Student: The target is the mycofactocin system protein MftB from Branchiibius: MTAGYQLGVDTGMVVRREPDLVVYLANLVSGQITVAPGLSADAILRALGQAALERDDGRDQPILDALVATGLLVEVAG

The starting binder is a nanobody: QVQLQESGGGLVQAGGSLRLSCAASERLSSFYRLGWFRQAPGREREFLAQIHSTVNIMYYAESVKDRTTISRDNAKNTVYLEMNNLNADDTGIYFCAASRGPSGFSREDYDYWGQGTQVTVSS

In silico complex, binder last:
């Protein structure tokens, strides 16, 4: 949480764990759907403080940057 | 000069599927994102889907999300669009587009465009 992220304004999230891990992010105004499977789902869940695994081998940042650029995630300002 | 070449258009039966390819003249990673738009006669170019050039993040317009898949093969410098359960409203010219920047889903936010490929859905 301290150097983390939160969902963007008017953004909903659904996590599907079966059959495979997928995070869906919805723009609640437009209905546009973003699909983040596998490693991308892991990155989102870690960024929101919802993952059990804390390992980050440097692959999270490009995923998080892409979502920040579209407003689906927002960095928490100090 | 960046070139994007669409293929796979043509005549498709209603209820059928569309599978398009877009070959890029550069590595996909030289772009930030690539996407697909379509344009029916007399209408504005409409965003369908985009994919980040190196990570698996896909964005879909709400109107087509249930039947549309965008994917890529970086080794082949190619992006794909698949759309199922086609109907007459899906008739139009389908364009591949690319951008080196992250912002926006409008046609004005994409810098590179293919010539387009015609898709016609028979009733």
């Amino acid at each position: 949480m301290t150097a983390g992220y939160q969902l963007g304004v008017d953004t909903g999230m659904v996590v599907r764990r079966e059959p495979d891990l997928v995070v869906y992010l919805a723009n609640l105004v437009s209905g546009q759907i973003t699909v983040a499977p596998g490693l991308s789902a892991d990155a989102i869940l870690r960024a929101l403080g919802q993952a059990a695994l804390e390992r980050d081998d440097g692959r999270d940042q490009p995923i998080l940057d892409a979502l920040v650029a579209t407003g689906l995630l927002v960095e928490v300002a100090g | 000069q960046v070139q994007l070449q669409e293929s796979g258009g043509g005549l498709v039966q209603a209820g059928g599927s569309l599978r398009l390819s877009c070959a890029a003249s550069e590595r996909l990673s030289s772009f930030y994102r690539l996407g697909w738009f379509r344009q029916a006669p007399g209408r504005e170019r409409e965003f369908l889907a985009q994919i980040h050039s190196t990570v698996n993040i896909m964005y879909y317009a709400e109107s087509v999300k249930d039947r549309t898949t965008i994917s890529r093969d970086n080794a082949k410098n190619t992006v794909y669009l698949e759309m199922n359960n086609l109907n007459a409203d899906d008739t139009g010219i389908y364009f591949c587009a690319a951008s080196r920047g992250p912002s926006g889903f409008s046609r004005e936010d994409y810098d590179y465009w293919g010539q387009g490929t015609q898709v016609t859905v028979s009733s």

Where do they meet?

Tutor: Numbering each chain sequentially, binder Met58 and Tyr60 form backbone hydrogen bonds with a target strand at Val35 and Ile33. The binder's CDR2 and CDR3 loops also cover a helical face carrying target Ile63, Leu67, Ala69 and Thr70. All structures and outcomes here are computed, not measured.

Student: How does binding shift, if at all, with the binder edits H52P and P102R?

Tutor: His52 grazes target Ala66, and Pro102 rests on target Ala69. Predicted binding shifts sharply upward, making this the working design. Pro52 has no lasting contact, Arg102 still meets Ala69, and binder Tyr59 leaves target Leu72, so the contacts don't explain the gain.

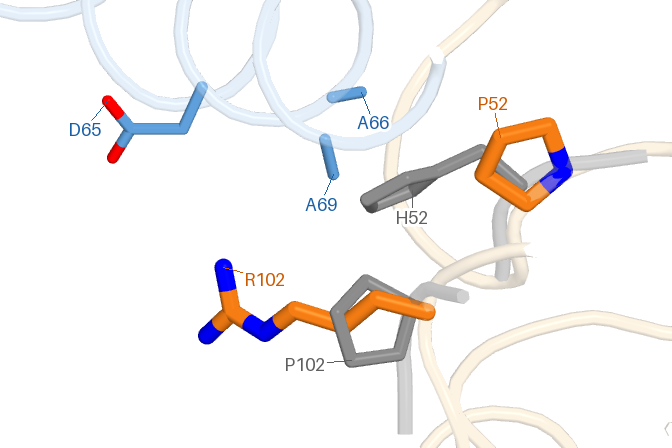
H52P and P102R near target Asp65, Ala66 and Ala69, with old side chains gray, new ones orange and target residues blue. The close-ups each come from a single predicted structure, whose polar contacts are dashed; the discussion ignores those that don't recur across predictions.

Student: True or false: Y59H with F105L costs some binding.

Tutor: Tyr59 touches target Thr34 and hydrogen-bonds to target Thr70; Phe105 meets target Gln32 and Thr70. True, predicted binding falls. His59 hydrogen-bonds to Thr34 and Leu105 keeps Gln32, but both lose Thr70, a likely cause. Binder Arg102 also leaves target Ala69.

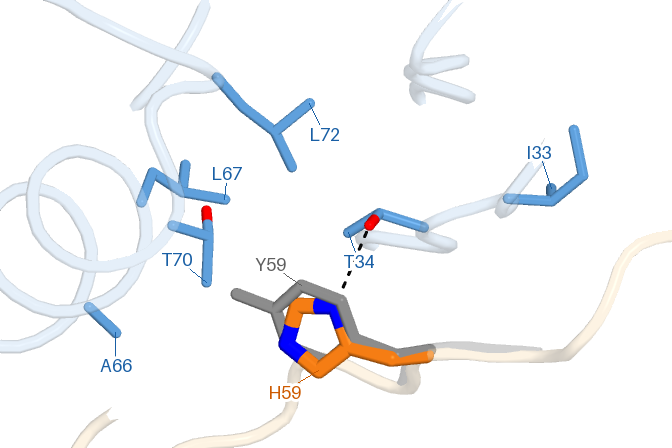
Y59H beside target Thr34 and Thr70.

Student: Which direction does affinity move with Y32F and Y59L?

Tutor: Binder Tyr32, in CDR1, skims target Ala66, while Tyr59 spans target Thr34 and Thr70. Predicted affinity moves downward. Phe32 settles against Ala66, but Leu59 meets target Gln32 and Thr34, and losing Thr70 probably outweighs that.

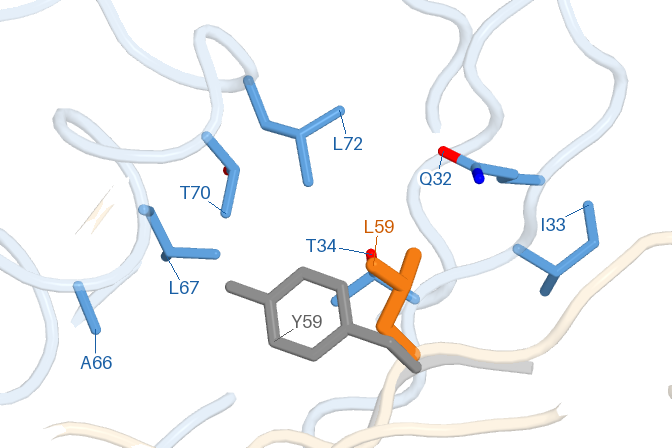
Y59L among target Gln32, Thr34 and Thr70.

Student: How do M58N and R102F affect recognition?

Tutor: Met58 lies against target Val35 and Pro37, Arg102 against target Ala69. Modelled recognition suffers badly, with no reliable placement of the binder. Polar asparagine may suit that nonpolar patch poorly, though either edit could be responsible.

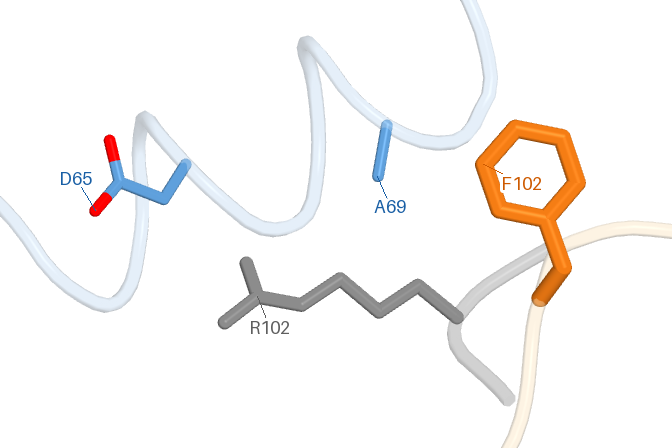
R102F overlaid on the working design's pose, near target Asp65 and Ala69.

Student: How does binding shift with Y32F and R102W?

Tutor: The old residues sit by the helix, at target Ala66 and Ala69 respectively. Predicted binding shifts far downward, leaving the pose uncertain. An earlier variant docks with Phe32, so bulky tryptophan is the likelier cause.

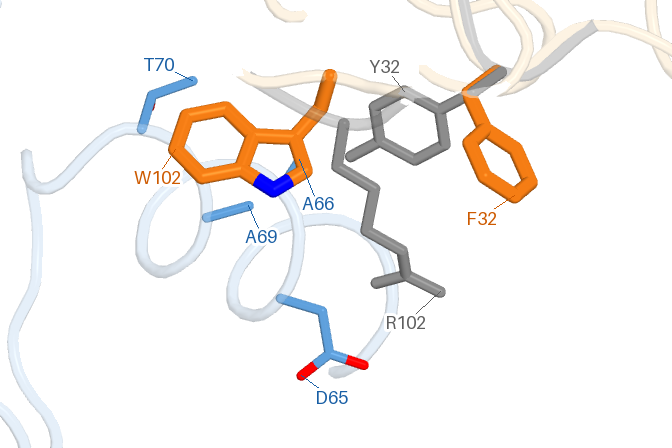
Y32F and R102W superimposed on the earlier pose, by target Ala66 and Ala69.

Student: True or false: V55L with N56G costs binding.

Tutor: Val55 touches target Pro62 and Ile63; Asn56 has a backbone hydrogen bond with target Ser40. True, a large loss is predicted, and no dependable complex emerges. Leucine may crowd the helix, or glycine may loosen CDR2.

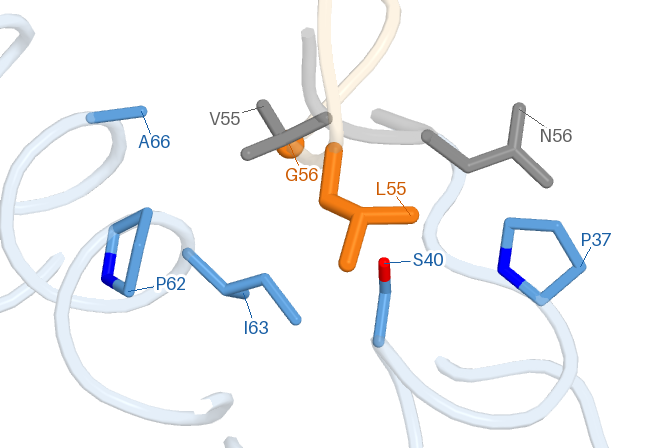
V55L and N56G placed on the earlier pose, near target Ser40, Pro62 and Ile63.

Student: Which way does affinity go with Y32I and Y59L?

Tutor: Tyr32 brushes target Ala66, and Tyr59 bridges target Thr34 and Thr70. Computed affinity goes steeply downward. Ile32 makes no stable contact, and Leu59 again trades Thr70 for target Gln32. The milder loss with Phe32 and Leu59 suggests that a ring helps at binder position 32.

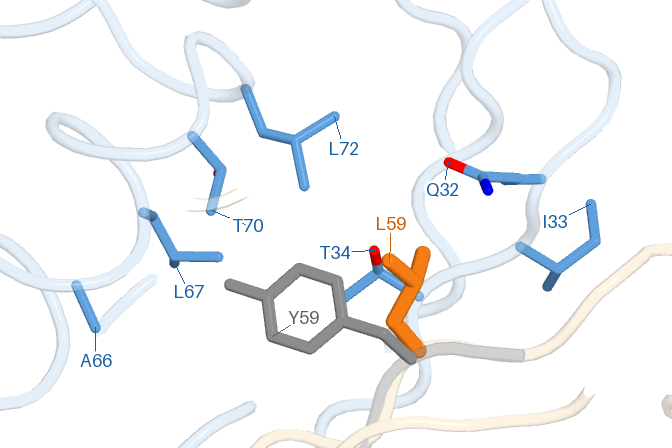
Y59L with target Gln32, Thr34 and Thr70.

Student: What do Y59D and S103M do to recognition?

Tutor: Tyr59 holds those same threonines, while Ser103 just reaches target Ala69. Predicted recognition suffers. Asp59 hydrogen-bonds to target Thr34, Met103 covers target Ala69 and Thr70, and binder Arg102 loses Ala69. The added packing apparently cannot replace the tyrosine's.

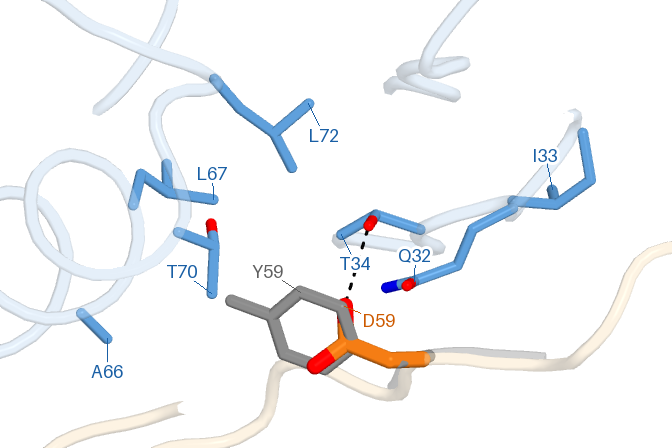
Y59D near target Thr34 and Thr70.

Student: Does binding shift with I57V and S103M?

Tutor: Ile57 nestles against target Ile63 and Leu67; Ser103 grazes target Ala69. Expected binding shifts strongly downward, without a trustworthy pose. The previous variant docks with Met103, so valine may be too short for this hydrophobic patch.

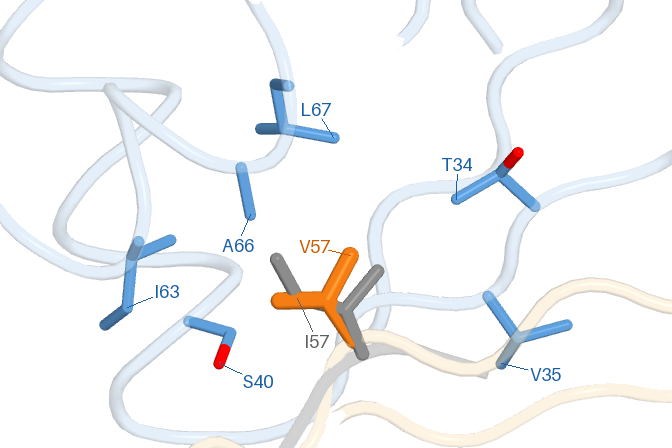
I57V overlaid on the earlier pose, facing target Ile63 and Leu67.

Student: True or false: Y32D with I57E sacrifices binding.

Tutor: Tyr32 borders target Ala66, and Ile57 covers target Ile63 and Leu67. True, predicted binding drops heavily, and the placement is unresolved. Burying negative charges against nonpolar residues is probably costly.

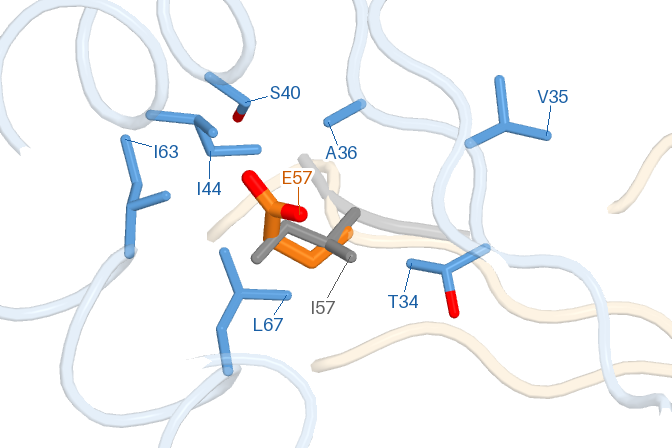
I57E set onto the earlier pose, near target Ile63 and Leu67.

Student: Where does affinity move with N56W and M58T?

Tutor: Asn56 bonds to target Ser40; Met58 pairs with target Val35 and touches target Pro37. Far downward, in the prediction, with no convincing arrangement. Tryptophan may not fit, or threonine may lack methionine's reach.

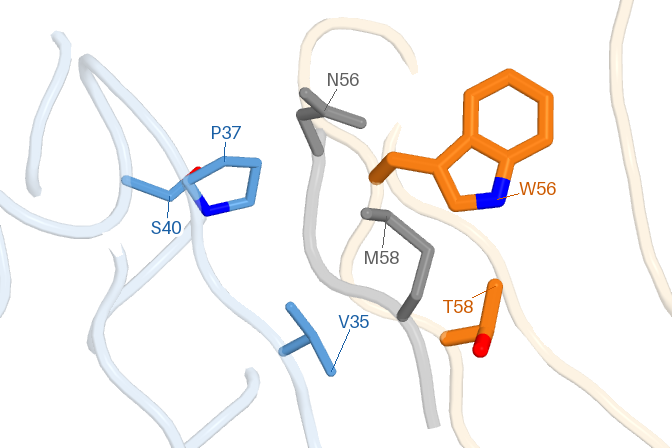
N56W and M58T by target Val35, Pro37 and Ser40.

Student: How does recognition respond to Y32I and V55L?

Tutor: Tyr32 skims target Ala66, and Val55 meets target Pro62 and Ile63. Modelled recognition suffers greatly, and new contacts can't be assigned. Both edits appear in other poor variants, so either the missing ring or the longer branch could matter.

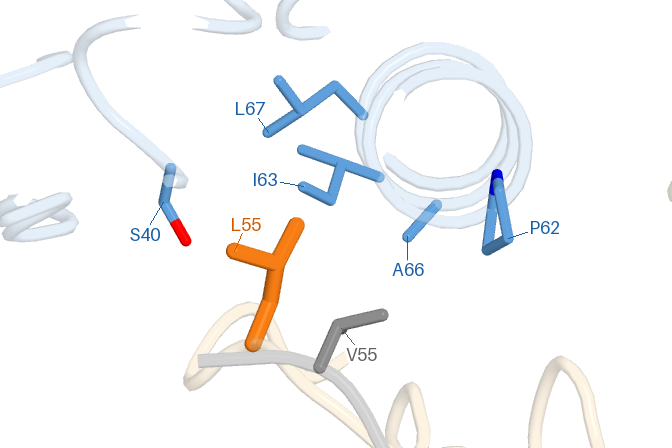
V55L beside target Pro62 and Ile63.

Student: What shift in binding follows M58I and R102K?

Tutor: Met58 covers target Val35 and Pro37; Arg102 touches target Ala69. Predicted binding shifts sharply downward, with no settled pose. Lysine preserves the charge, so isoleucine's branching may be at fault, though neither edit is isolated.

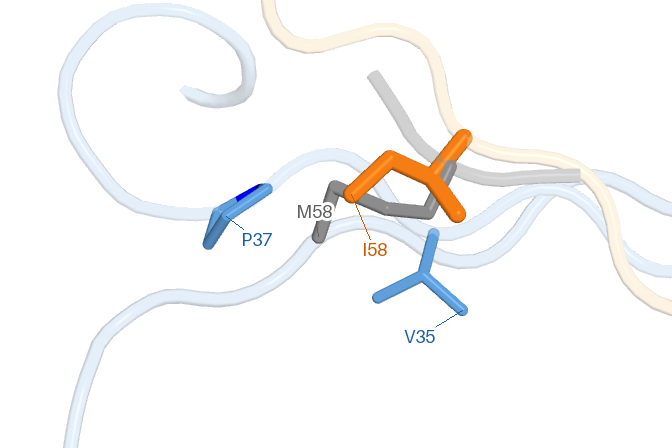
M58I superimposed on the earlier pose, by target Val35 and Pro37.

Student: True or false: G101S with R102P costs binding.

Tutor: Gly101 has no persistent target contact, and Arg102 leans on target Ala69. False; it gains predicted binding and becomes the working design. Ser101 has no regular partner either, and the restored Pro102 keeps Ala69. The contacts offer little explanation, though both edits could stiffen CDR3.

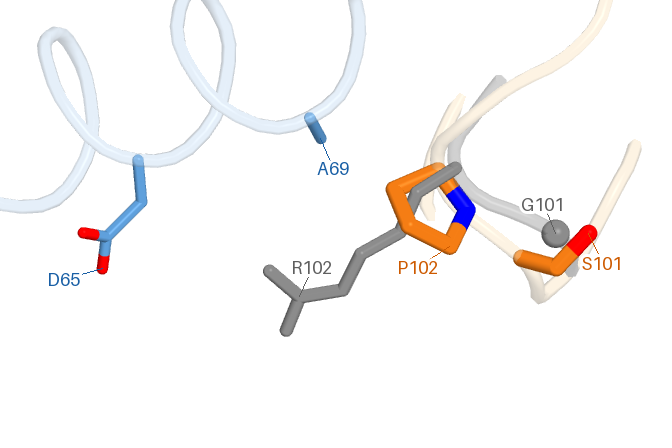
G101S and R102P near target Asp65 and Ala69.

Student: Which direction does affinity take with Y32L and S103A?

Tutor: Tyr32 now brushes target Asp65 and Ala66, and Ser103 target Ala69. Predicted affinity moves far downward. Leu32 loses touch, Ala103 grazes target Ala69 and Thr70, and binder Phe47 gains target Gln32. These small changes hardly explain the drop; the old residues may support the loops' shape.

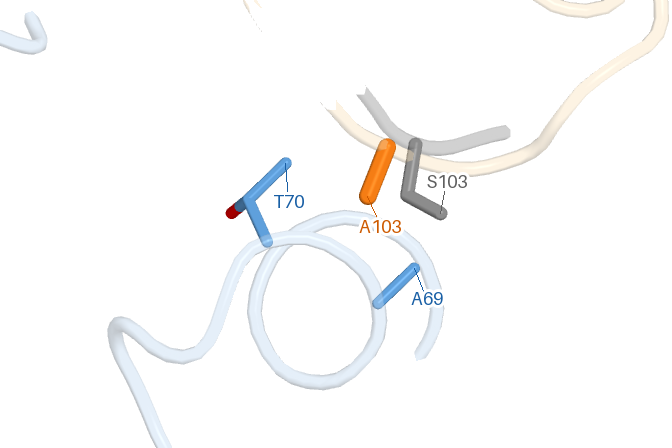
S103A beside target Ala69 and Thr70.

Student: What is the effect of P102A and F105I on recognition?

Tutor: Pro102 rests on target Ala69, and Phe105 spans target Gln32 and Thr70. Computed recognition suffers severely, with no credible docking. CDR3 plausibly loses both rigidity and a broad packing surface.

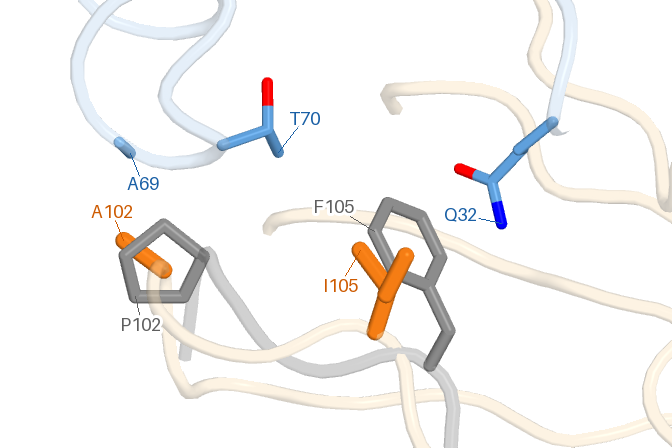
P102A and F105I overlaid on the earlier pose, near target Gln32, Ala69 and Thr70.

Student: How does binding shift with I57L and Y59F?

Tutor: Ile57 touches target Ile63 and Leu67; Tyr59 meets target Thr34, Thr70 and Leu72. Predicted binding shifts downward. Both replacements keep those neighbours, and Leu57 adds target Ala36, but Phe59 lacks the hydroxyl to bond with Thr70. That may explain the loss, though leucine's shape could contribute.

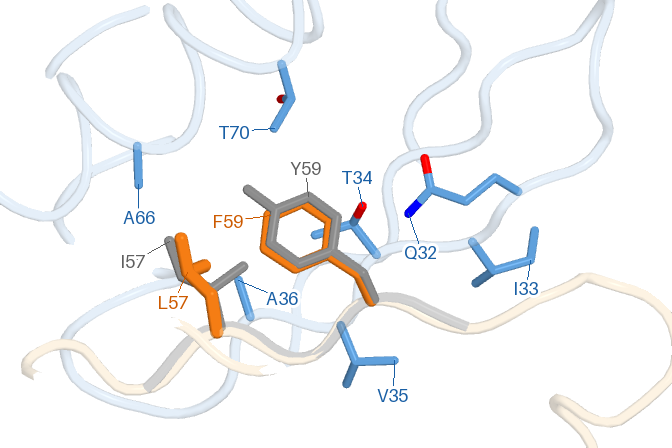
I57L and Y59F among target Thr34, Ala36 and Thr70.

Student: Which design is best overall?

Tutor: The one carrying H52P and G101S, with Pro102 restored. It is predicted to bind far better than the start, perhaps through loop shape, since neither new residue steadily touches the target. Its sequence is: QVQLQESGGGLVQAGGSLRLSCAASERLSSFYRLGWFRQAPGREREFLAQIPSTVNIMYYAESVKDRTTISRDNAKNTVYLEMNNLNADDTGIYFCAASRSPSGFSREDYDYWGQGTQVTVSS

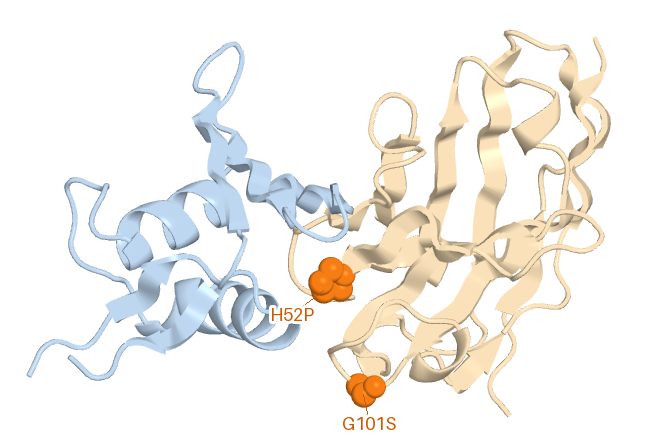
The final complex, with the target pale blue, the binder pale orange, and the H52P and G101S side chains as orange spheres.

Student: What does this target want from a binder?

Tutor: The predictions favor backbone pairing of binder Met58 and Tyr60 with the target strand, flanked by binder Glu62 and Lys65. In CDR2, they favor compact Val55 and hydrophobic Ile57 against the helix, Asn56 by target Ser40, unbranched, nonpolar Met58 over target Val35 and Pro37, and Tyr59 offering both ring and hydroxyl to target Thr70. Elsewhere in the binder, they favor aromatic residues at 32 and 105, rigid Pro102, and Pro52 with Ser101.

They disfavor charge or shortening at 57, large aromatics at 102, and replacing Tyr59 or Met58. Because the edits come in pairs, each single-position preference remains an inference.